# Reading the interface of a minibinder against a Roseibium Hpt domain

The starting design was a 91-residue helical minibinder, modelled against an Hpt domain-containing protein from Roseibium.

Target: MSLSKLDVLIAHHCETLKEMMNELTKLYRQGSSSGLPDAHTMGVLHKIKGSSGTIGFMNVNAAAASLEALLQASAANGWERDAYRCEIEKHLMSLENLVREIRPEQSSLFGRKI

Starting binder: MSRIAEKINALIKKVEREIEENGEESPEVEALKYFLDDLRFIMELIANLPDDEESYEIFKILLRHIVKQIGNVDAAKKLAEELEKIIEEVE

Folding the sequences together gives this model.
């Protein structure tokens, strides 16, 4: 069975997500531990969230959305709280693990007949 | 394909103008900026596909996923409805 053009696109996006995840991790480590990460860092997180959802990687989309919501809530409640920092790092690591292990077959669109 | 791509580009320009006219940082403007980023992503992705029926169907599938993700934010919801109309009109 040959891969459709959609399946090839999905496979290519796995590699793009890995690149974006590496960038997100790098930007997060370089940023201040207080407050919301800067707009560029949040922009990379949104691109992971949006593109993964568009291409059918719904677990990655959900994990990115959870991290985004947590970062926004932490900023609203004062980032310096230790519990939020620990929880943010847990969410970041969870997202990173999902992207590291990503396979095209995990997409809800993979193998779809068109 | 060029017809739907032209309509999506027109929508992108409309969203860009709406962001500029609001001028102010708010949850609504952020939702518009994120919607804009999603549209730009799909246009870049499709730009590398040949102009055939399979690529056209892929484009429609991906656009429907964007609509599905936008959810309940009022500003983005109206624009997602415009996007859905564009998809249906080309069918």
């Amino acid at each position: 069975m040959s891969l459709s053009k959609l399946d090839v696109l999905i496979a290519h996006h796995c590699e793009t997500l890995k690149e974006m995840m590496n960038e997100l991790t790098k930007l997060y480590r370089q940023g201040s531990s207080s407050g919301l990460p800067d707009a560029h860092t949040m922009g990379v997180l949104h691109k992971i969230k949006g593109s993964s959802g568009t291409i059918g990687f719904m677990n990655v989309n959900a994990a990115a959305a959870s991290l985004e919501a947590l970062l926004q809530a932490s900023a609203a409640n004062g980032w310096e709280r230790d519990a939020y920092r620990c929880e943010i790092e847990k969410h970041l690591m969870s997202l990173e693990n999902l992207v590291r292990e990503i396979r095209p077959e995990q997409s809800s669109l993979f193998g779809r007949k068109i | 394909m060029s017809r739907i791509a032209e309509k999506i580009n027109a929508l992108i320009k409309k969203v860009e103008r709406e962001i500029e006219e609001n001028g102010e940082e708010s949850p609504e403007v952020e939702a518009l900026k994120y919607f804009l980023d999603d549209l730009r992503f799909i246009m870049e992705l499709i730009a590398n596909l040949p102009d055939d029926e399979e690529s056209y169907e892929i484009f429609k599938i991906l656009l429907r996923h964007i609509v599905k993700q936008i959810g309940n934010v009022d500003a983005a919801k109206k624009l997602a409805e415009e996007l859905e109309k564009i998809i249906e009109e080309v069918e």

The binder sat on the target mainly through its second and third helices. On helix 2, Y34 rested on target H46, and F41 on target H13, S51 and T54. Binder L49 and D52, in the following loop, met target L9 and K5. Helix 3 ran from target K5 and I114 past L109 to G53 and T54.

All structures and binding outcomes here are computational predictions, and none came from an assay. Each step mutated the best design so far.

## Step 1: E54D + L62E + H65F

On binder helix 3, E54 touched target K5 and I114, L62 grazed target T54, I55 and L109, and H65 hydrogen-bonded to the backbone of target G53 and T54. With these mutations in place, the binder was predicted to fall far short of the starting design.

No reliable pose emerged. Phenylalanine cannot make histidine's hydrogen bonds, and glutamate put a charge beside a greasy patch, so either could have hurt.

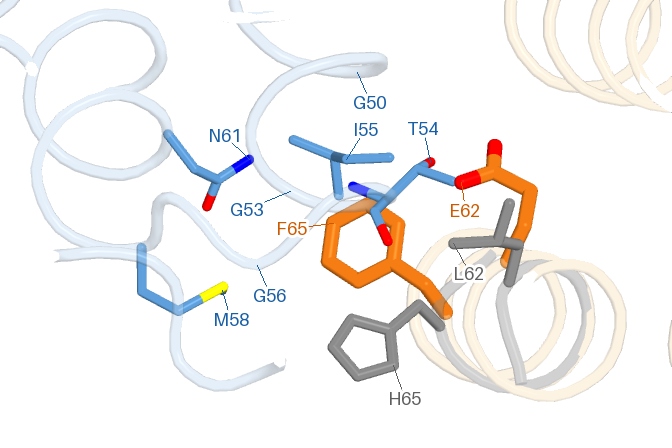
H65F and L62E laid onto the earlier pose near target G53, T54 and I55, with old side chains gray, new ones orange and target residues blue. Only one of the repeated predictions is pictured each time, with dashes for its possible hydrogen bonds; the discussion ignores those that don't recur across predictions.

## Step 2: L49V + L62V + Q69N

Binder L49 leaned on target L9, L62 lay at the edge of target I55, and Q69 rested on target G53. The trio was strongly unfavorable for predicted binding.

The model could not place this variant with confidence. All three side chains got shorter, so lost reach is a plausible cause.

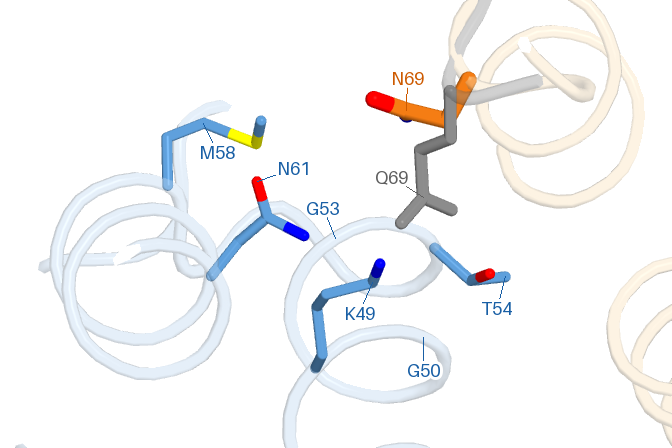
Q69N laid onto the earlier pose near target G53, T54 and M58.

## Step 3: E57G + I61Q

Binder E57 and I61, both on helix 3, covered the target's tail at I114, L109 and R112. Placed in the starting design, the pair shifted predicted binding sharply for the worse.

Again there was no dependable pose. Glycine tends to destabilize helices, and glutamine offers less nonpolar surface than isoleucine, so both were suspects.

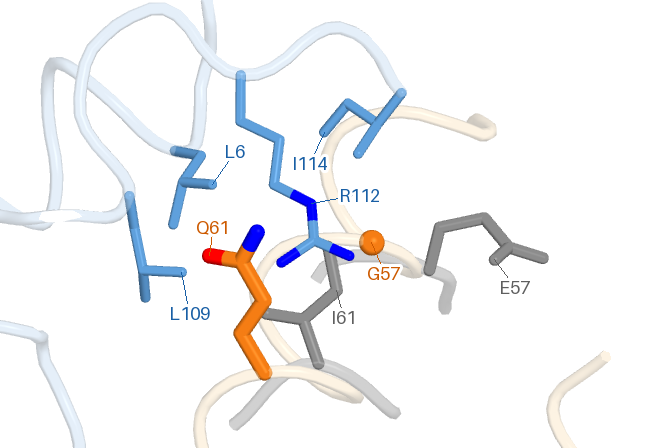
I61Q and E57G laid onto the earlier pose beside target L6, L109, R112 and I114.

## Step 4: Y34H

The mutation replaced the helix 2 tyrosine that lay against target H46. The computed outcome for binding was essentially no change.

Binder H34 made no stable contact, but binder D37 picked up a hydrogen bond to target H46, perhaps compensating. The starting design was kept.

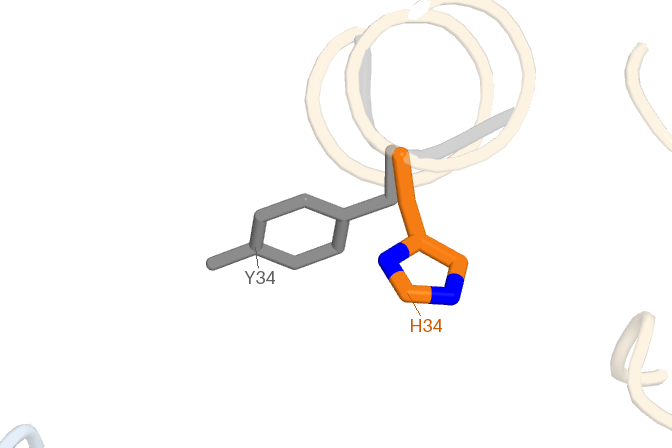
Y34H with the old binder laid onto the new pose and no target residue close enough to draw.

## Step 5: L62Y + Q69A

Binder L62 only skimmed target T54, I55 and L109, while Q69 lay on target G53. Relative to the starting design, the pair was predicted to be highly detrimental to binding.

The complex had no trustworthy pose. Tyrosine may have been too bulky or polar for the site, though the trimmed glutamine could also have contributed.

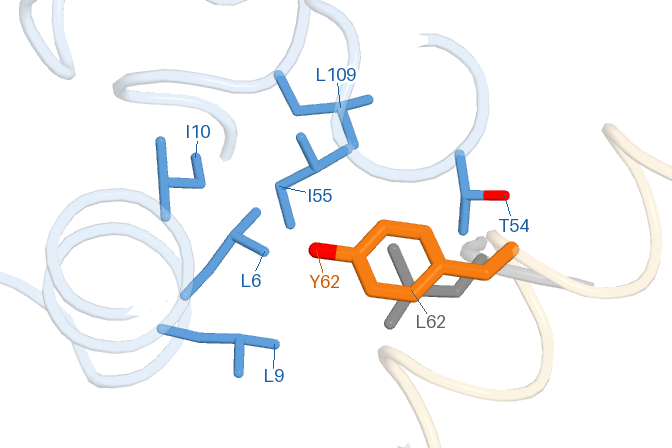
L62Y among target L6, L9, T54, I55 and L109.

## Step 6: D38Q

Binder D38, on helix 2, made only glancing contact with target H46 and G50. With D38Q in place, the binder was predicted to outbind the starting design by a wide margin.

Q38 settled onto target G50. Binder Y34 gained packing on target K49 and G50 and a hydrogen bond to target N61, while binder Q69 stopped packing on target G53. Glycine leaves a helix surface open, and a longer, neutral side chain probably covered it without the cost of burying a charge. This became the best design so far.

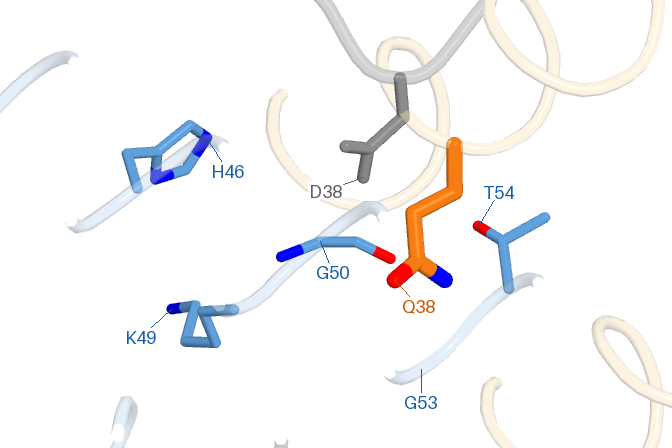
D38Q beside target H46, K49, G50 and T54.

## Step 7: I58V + Q69N

Binder I58 sat on target K5 and L6, and Q69 now hydrogen-bonded to the backbone of target G53. The pair was about neutral for predicted binding and was not kept.

V58 held the same contacts, while N69 merely brushed target M58. Binder L45 and S55 engaged target L9 and K5, possibly offsetting losses that included the salt bridge from binder E54 to target K5.

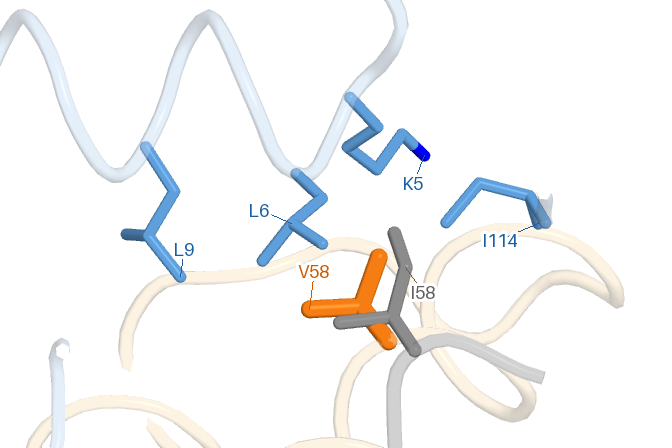
I58V beside target K5, L6, L9 and I114.

## Step 8: D37Y + F41Y + I66V

Binder D37 hardly reached target H46, F41 lay across target H13, S51, T54 and I55, and I66 touched target T54. Placed in the best design so far, these mutations shifted predicted binding favorably.

Y37 packed against target K47 and G50, Y41 added a hydrogen bond to target H13, and V66 stayed on target T54. The extra ring and hydroxyl both looked useful, but the credit cannot be divided. All three mutations were carried forward.

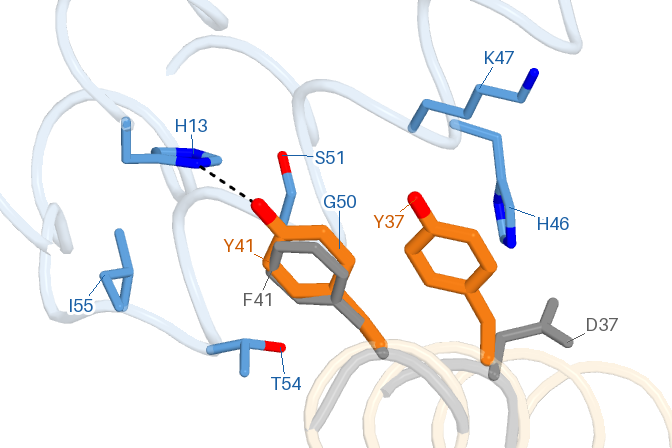
F41Y and D37Y along target H13, H46, K47, G50, S51 and T54.

## Step 9: L45E + E54Y

Binder L45 lightly touched target L9 and I55. Binder E54 had a salt bridge and a backbone hydrogen bond with target K5, and also touched I114. The computed outcome of replacing both was a steep decline in binding.

Y54 kept the hydrogen bond but could not form the salt bridge, and E45 pressed on target L9. A lost charge pair and an acid against a leucine probably outweighed some added packing elsewhere.

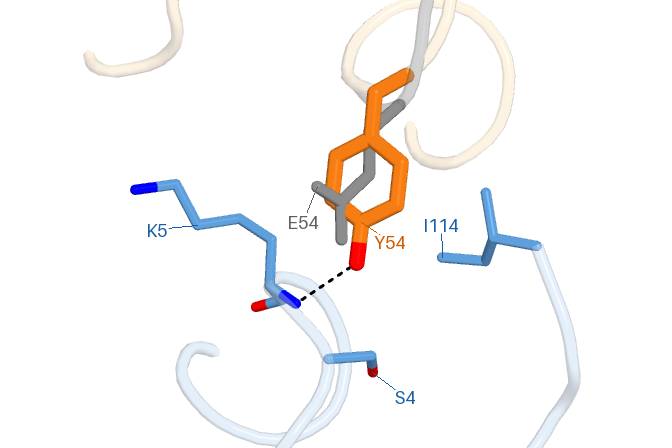
E54Y beside target S4, K5 and I114.

## Step 10: Y37Q + L45V + E54D

Binder Y37 covered target K47 and G50, L45 skimmed target L9, and E54 held target K5. Relative to the best design so far, the set was predicted to be detrimental to binding.

Q37 traded the ring's packing for a hydrogen bond to target H46, V45 met target L9, and binder Y41 stopped packing on target H13. D54 kept only target I114, suggesting that aspartate had the charge but not the reach for K5.

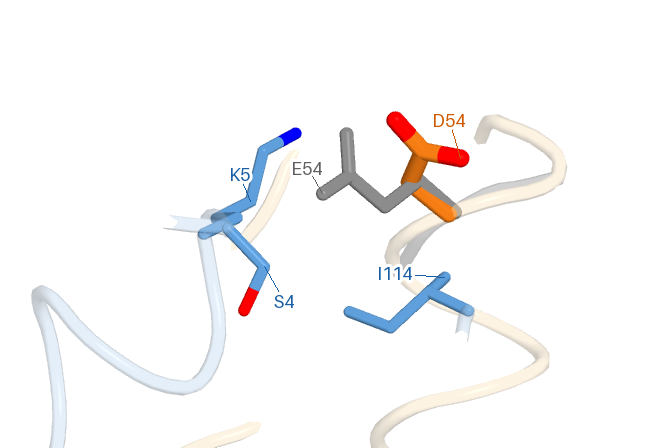
E54D near target S4, K5 and I114.

## Step 11: I61Q

In this design, binder I61 rested on target L6. With I61Q in place, the binder was predicted to underperform the best design so far.

Q61 turned to target R112 and hydrogen-bonded to the backbone of target K113. That polar contact apparently did not repay the loss of nonpolar packing, which may also explain part of step 3.

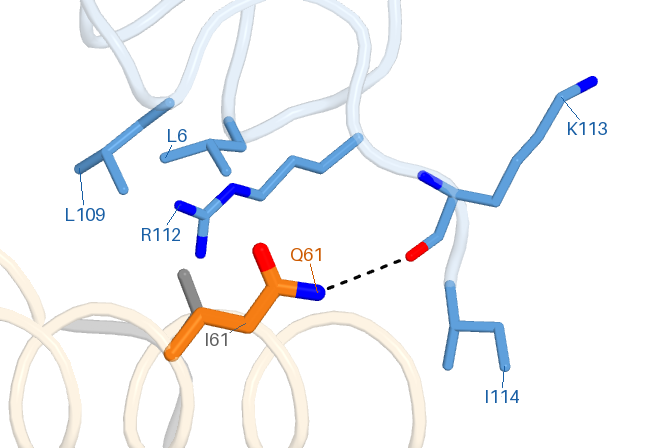
I61Q among target L6, L109, R112 and K113.

## Step 12: I42N

Binder I42, on helix 2, lay against target T54. I42N was strongly unfavorable for predicted binding.

N42 scarcely reached the threonine. Binder V66 also left target T54, binder Y37 left target K47, and the salt bridge from binder E54 to target K5 broke. Asparagine is polar and a poor helix former, and either property could have unsettled the interface.

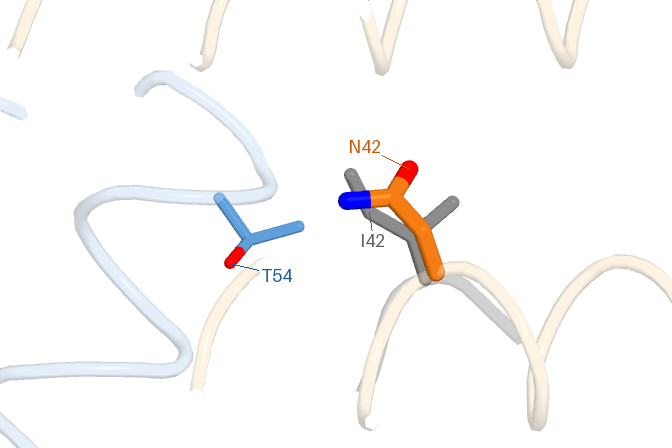
I42N next to target T54.

## Step 13: I42A

The same binder isoleucine, resting on target T54, was cut back to alanine. Placed in the best design so far, I42A left predicted binding about where it was and was not adopted.

A42 also made little contact, and binder Q38 lost a hydrogen bond to target T54. Since shrinking was tolerated, asparagine's problem was probably its chemistry rather than its size.

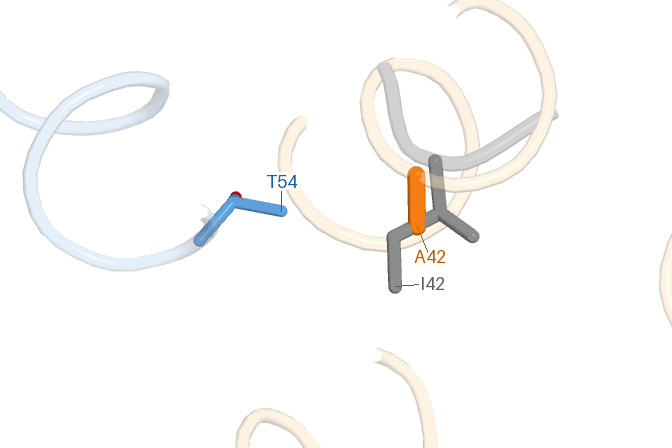
I42A next to target T54.

## Step 14: E54Q + Q69V

At opposite ends of the helix 3 contact surface, binder E54 paired with target K5 and Q69 bonded to the backbone of target G53. The computed outcome of changing both was a large decline in binding.

Q54 still hydrogen-bonded to target K5, but without a salt bridge, and V69 moved onto target M58. Binder Q38 and V66 lost contacts with target T54, and binder E57 with target I114. Weakening both ends together may have loosened the helix.

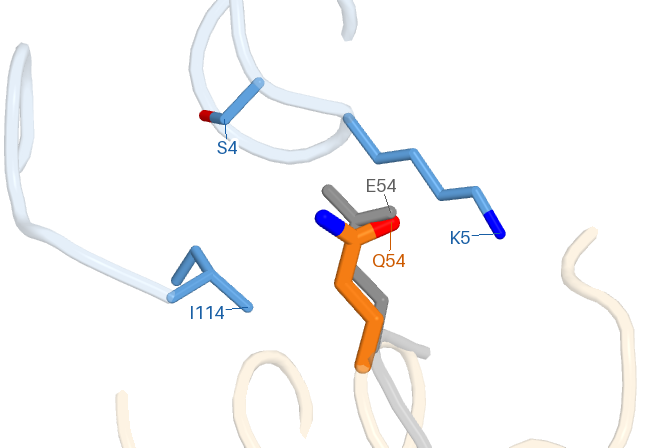
E54Q beside target S4, K5 and I114.

## Step 15: Q38T + Y41Q + L62H

Binder Q38 engaged target G50 and T54, Y41 spanned target H13, S51 and T54, and L62 bordered target L6, I55 and L109. Relative to the best design so far, the trio was predicted to be severely detrimental to binding.

The binder adopted a different pose. T38 nearly lost contact, Q41 hydrogen-bonded to target H13 and S51, and H62 to target S108 and the T54 backbone. These new bonds evidently did not make up for the original fit.

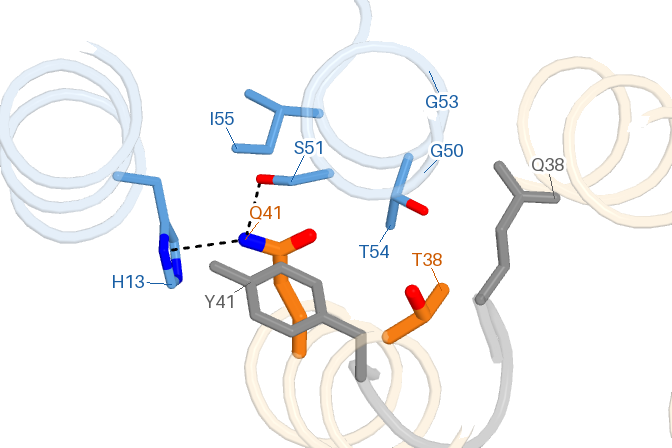
Y41Q and Q38T near target H13, G50, S51 and T54.

## Step 16: E25S + K33I

Neither binder E25, in a loop, nor K33, on helix 2, had a lasting target contact. With both mutations in place, the binder was predicted to outbind the best design so far.

I33 packed on target H46, while S25 only brushed target Q72. Binder Y37 shifted from target G50 to H46, binder Y34 and Y41 added packing on target N61 and I55, and binder E54 left target I114. Nonpolar cover over H46 is the likelier explanation, though it was not isolated. Both mutations were kept.

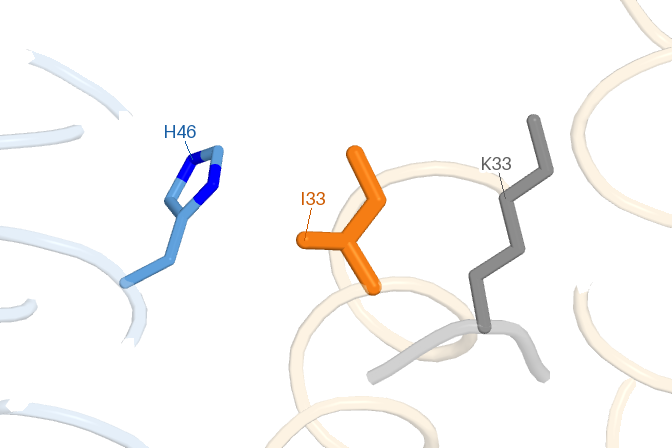
K33I beside target H46.

## Step 17: E57A + L62K

Binder E57 touched target I114, and L62 sat loosely among target L6, T54, I55 and L109. The pair was very unfavorable for predicted binding.

No credible pose remained. A lysine in those largely nonpolar surroundings seems the likelier cause, but alanine's share is unknown.

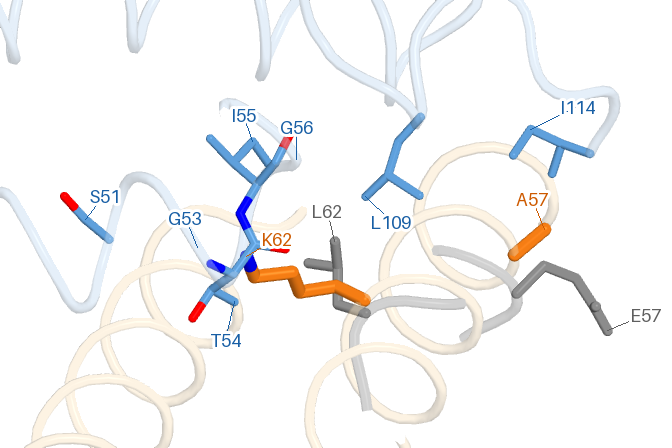
L62K and E57A laid onto the earlier pose near target T54, I55, L109 and I114.

## Step 18: L45V

Binder L45 made only slight contact with target L9. Placed in the best design so far, L45V left predicted binding roughly unchanged and was not retained.

V45 took over packing on target L9 from binder L49. Binder I61 gained target L109, while binder Y41 lost its hydrogen bond to target H13. The changes seemed to balance, suggesting that the other two mutations drove the decline in step 10.

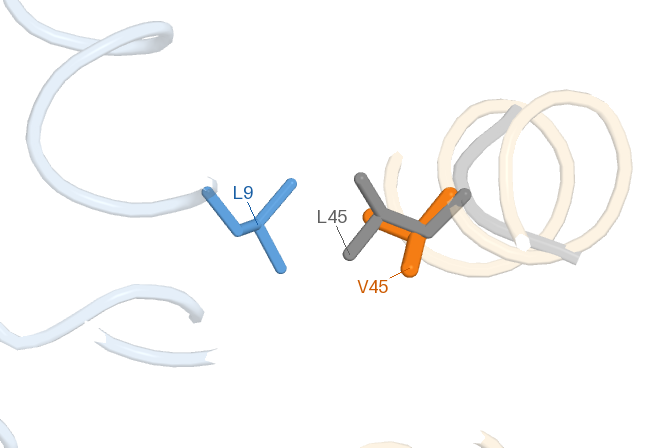
L45V next to target L9.

## Step 19: Q38H + S55R

Binder Q38 covered target G50, and S55, on helix 3, hydrogen-bonded to target K5. The computed outcome of replacing them was a large decline in binding.

H38 stayed on target G50 and bonded to T54, but R55 found no stable partner. Binder I33 left target H46, and binder Y34 lost target G50 and its bond to N61. The ring may have displaced its neighbors, or the arginine may have been repelled by target K5.

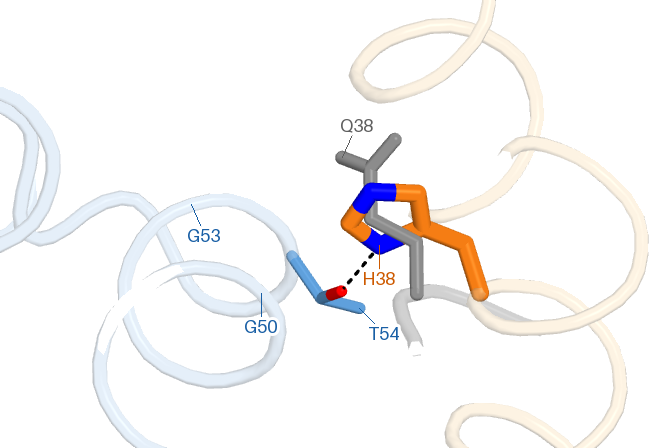
Q38H beside target G50, G53 and T54.

## What this target wants from a binder

The best design came from step 16 and carried E25S + K33I + D37Y + D38Q + F41Y + I66V. It was predicted to bind far better than the start, with a confidently modelled interface.

Final binder: MSRIAEKINALIKKVEREIEENGESSPEVEALIYFLYQLRYIMELIANLPDDEESYEIFKILLRHVVKQIGNVDAAKKLAEELEKIIEEVE

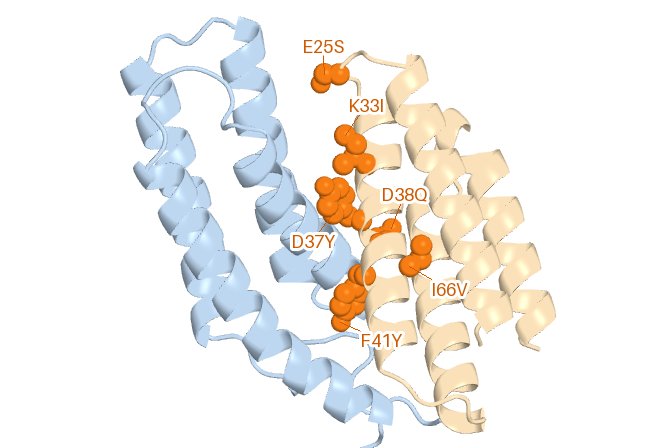
The whole final complex, with the target pale blue, the binder pale orange and side chains that differ from the start as orange spheres.

The predictions favor an uncharged, aromatic-rich face on binder helix 2. Glutamine in place of binder D38, over target G50, was the only gain traced to a single mutation. Around it, binder I33 and Y37 covered target H46, binder Y34 reached target K49 and N61, and binder Y41 lay across target H13, S51, T54 and I55.

Near target K5, the predictions favor a full-length acid at binder position 54, supported by binder D52 and S55. Target L6 and L9 appear to want nonpolar partners such as binder L49, I58 and I61, while the backbone of target G53 took hydrogen bonds from binder H65 and Q69.

Smaller nonpolar residues were tolerated at binder positions 42, 45, 58 and 66. The predictions argue against asparagine at 42 and glutamine at 61, and less directly against an acid at 45 or arginine at 55. Binder L62 also looks best left alone despite its light contacts: every variant that replaced it was predicted to bind far worse, although each carried other mutations too.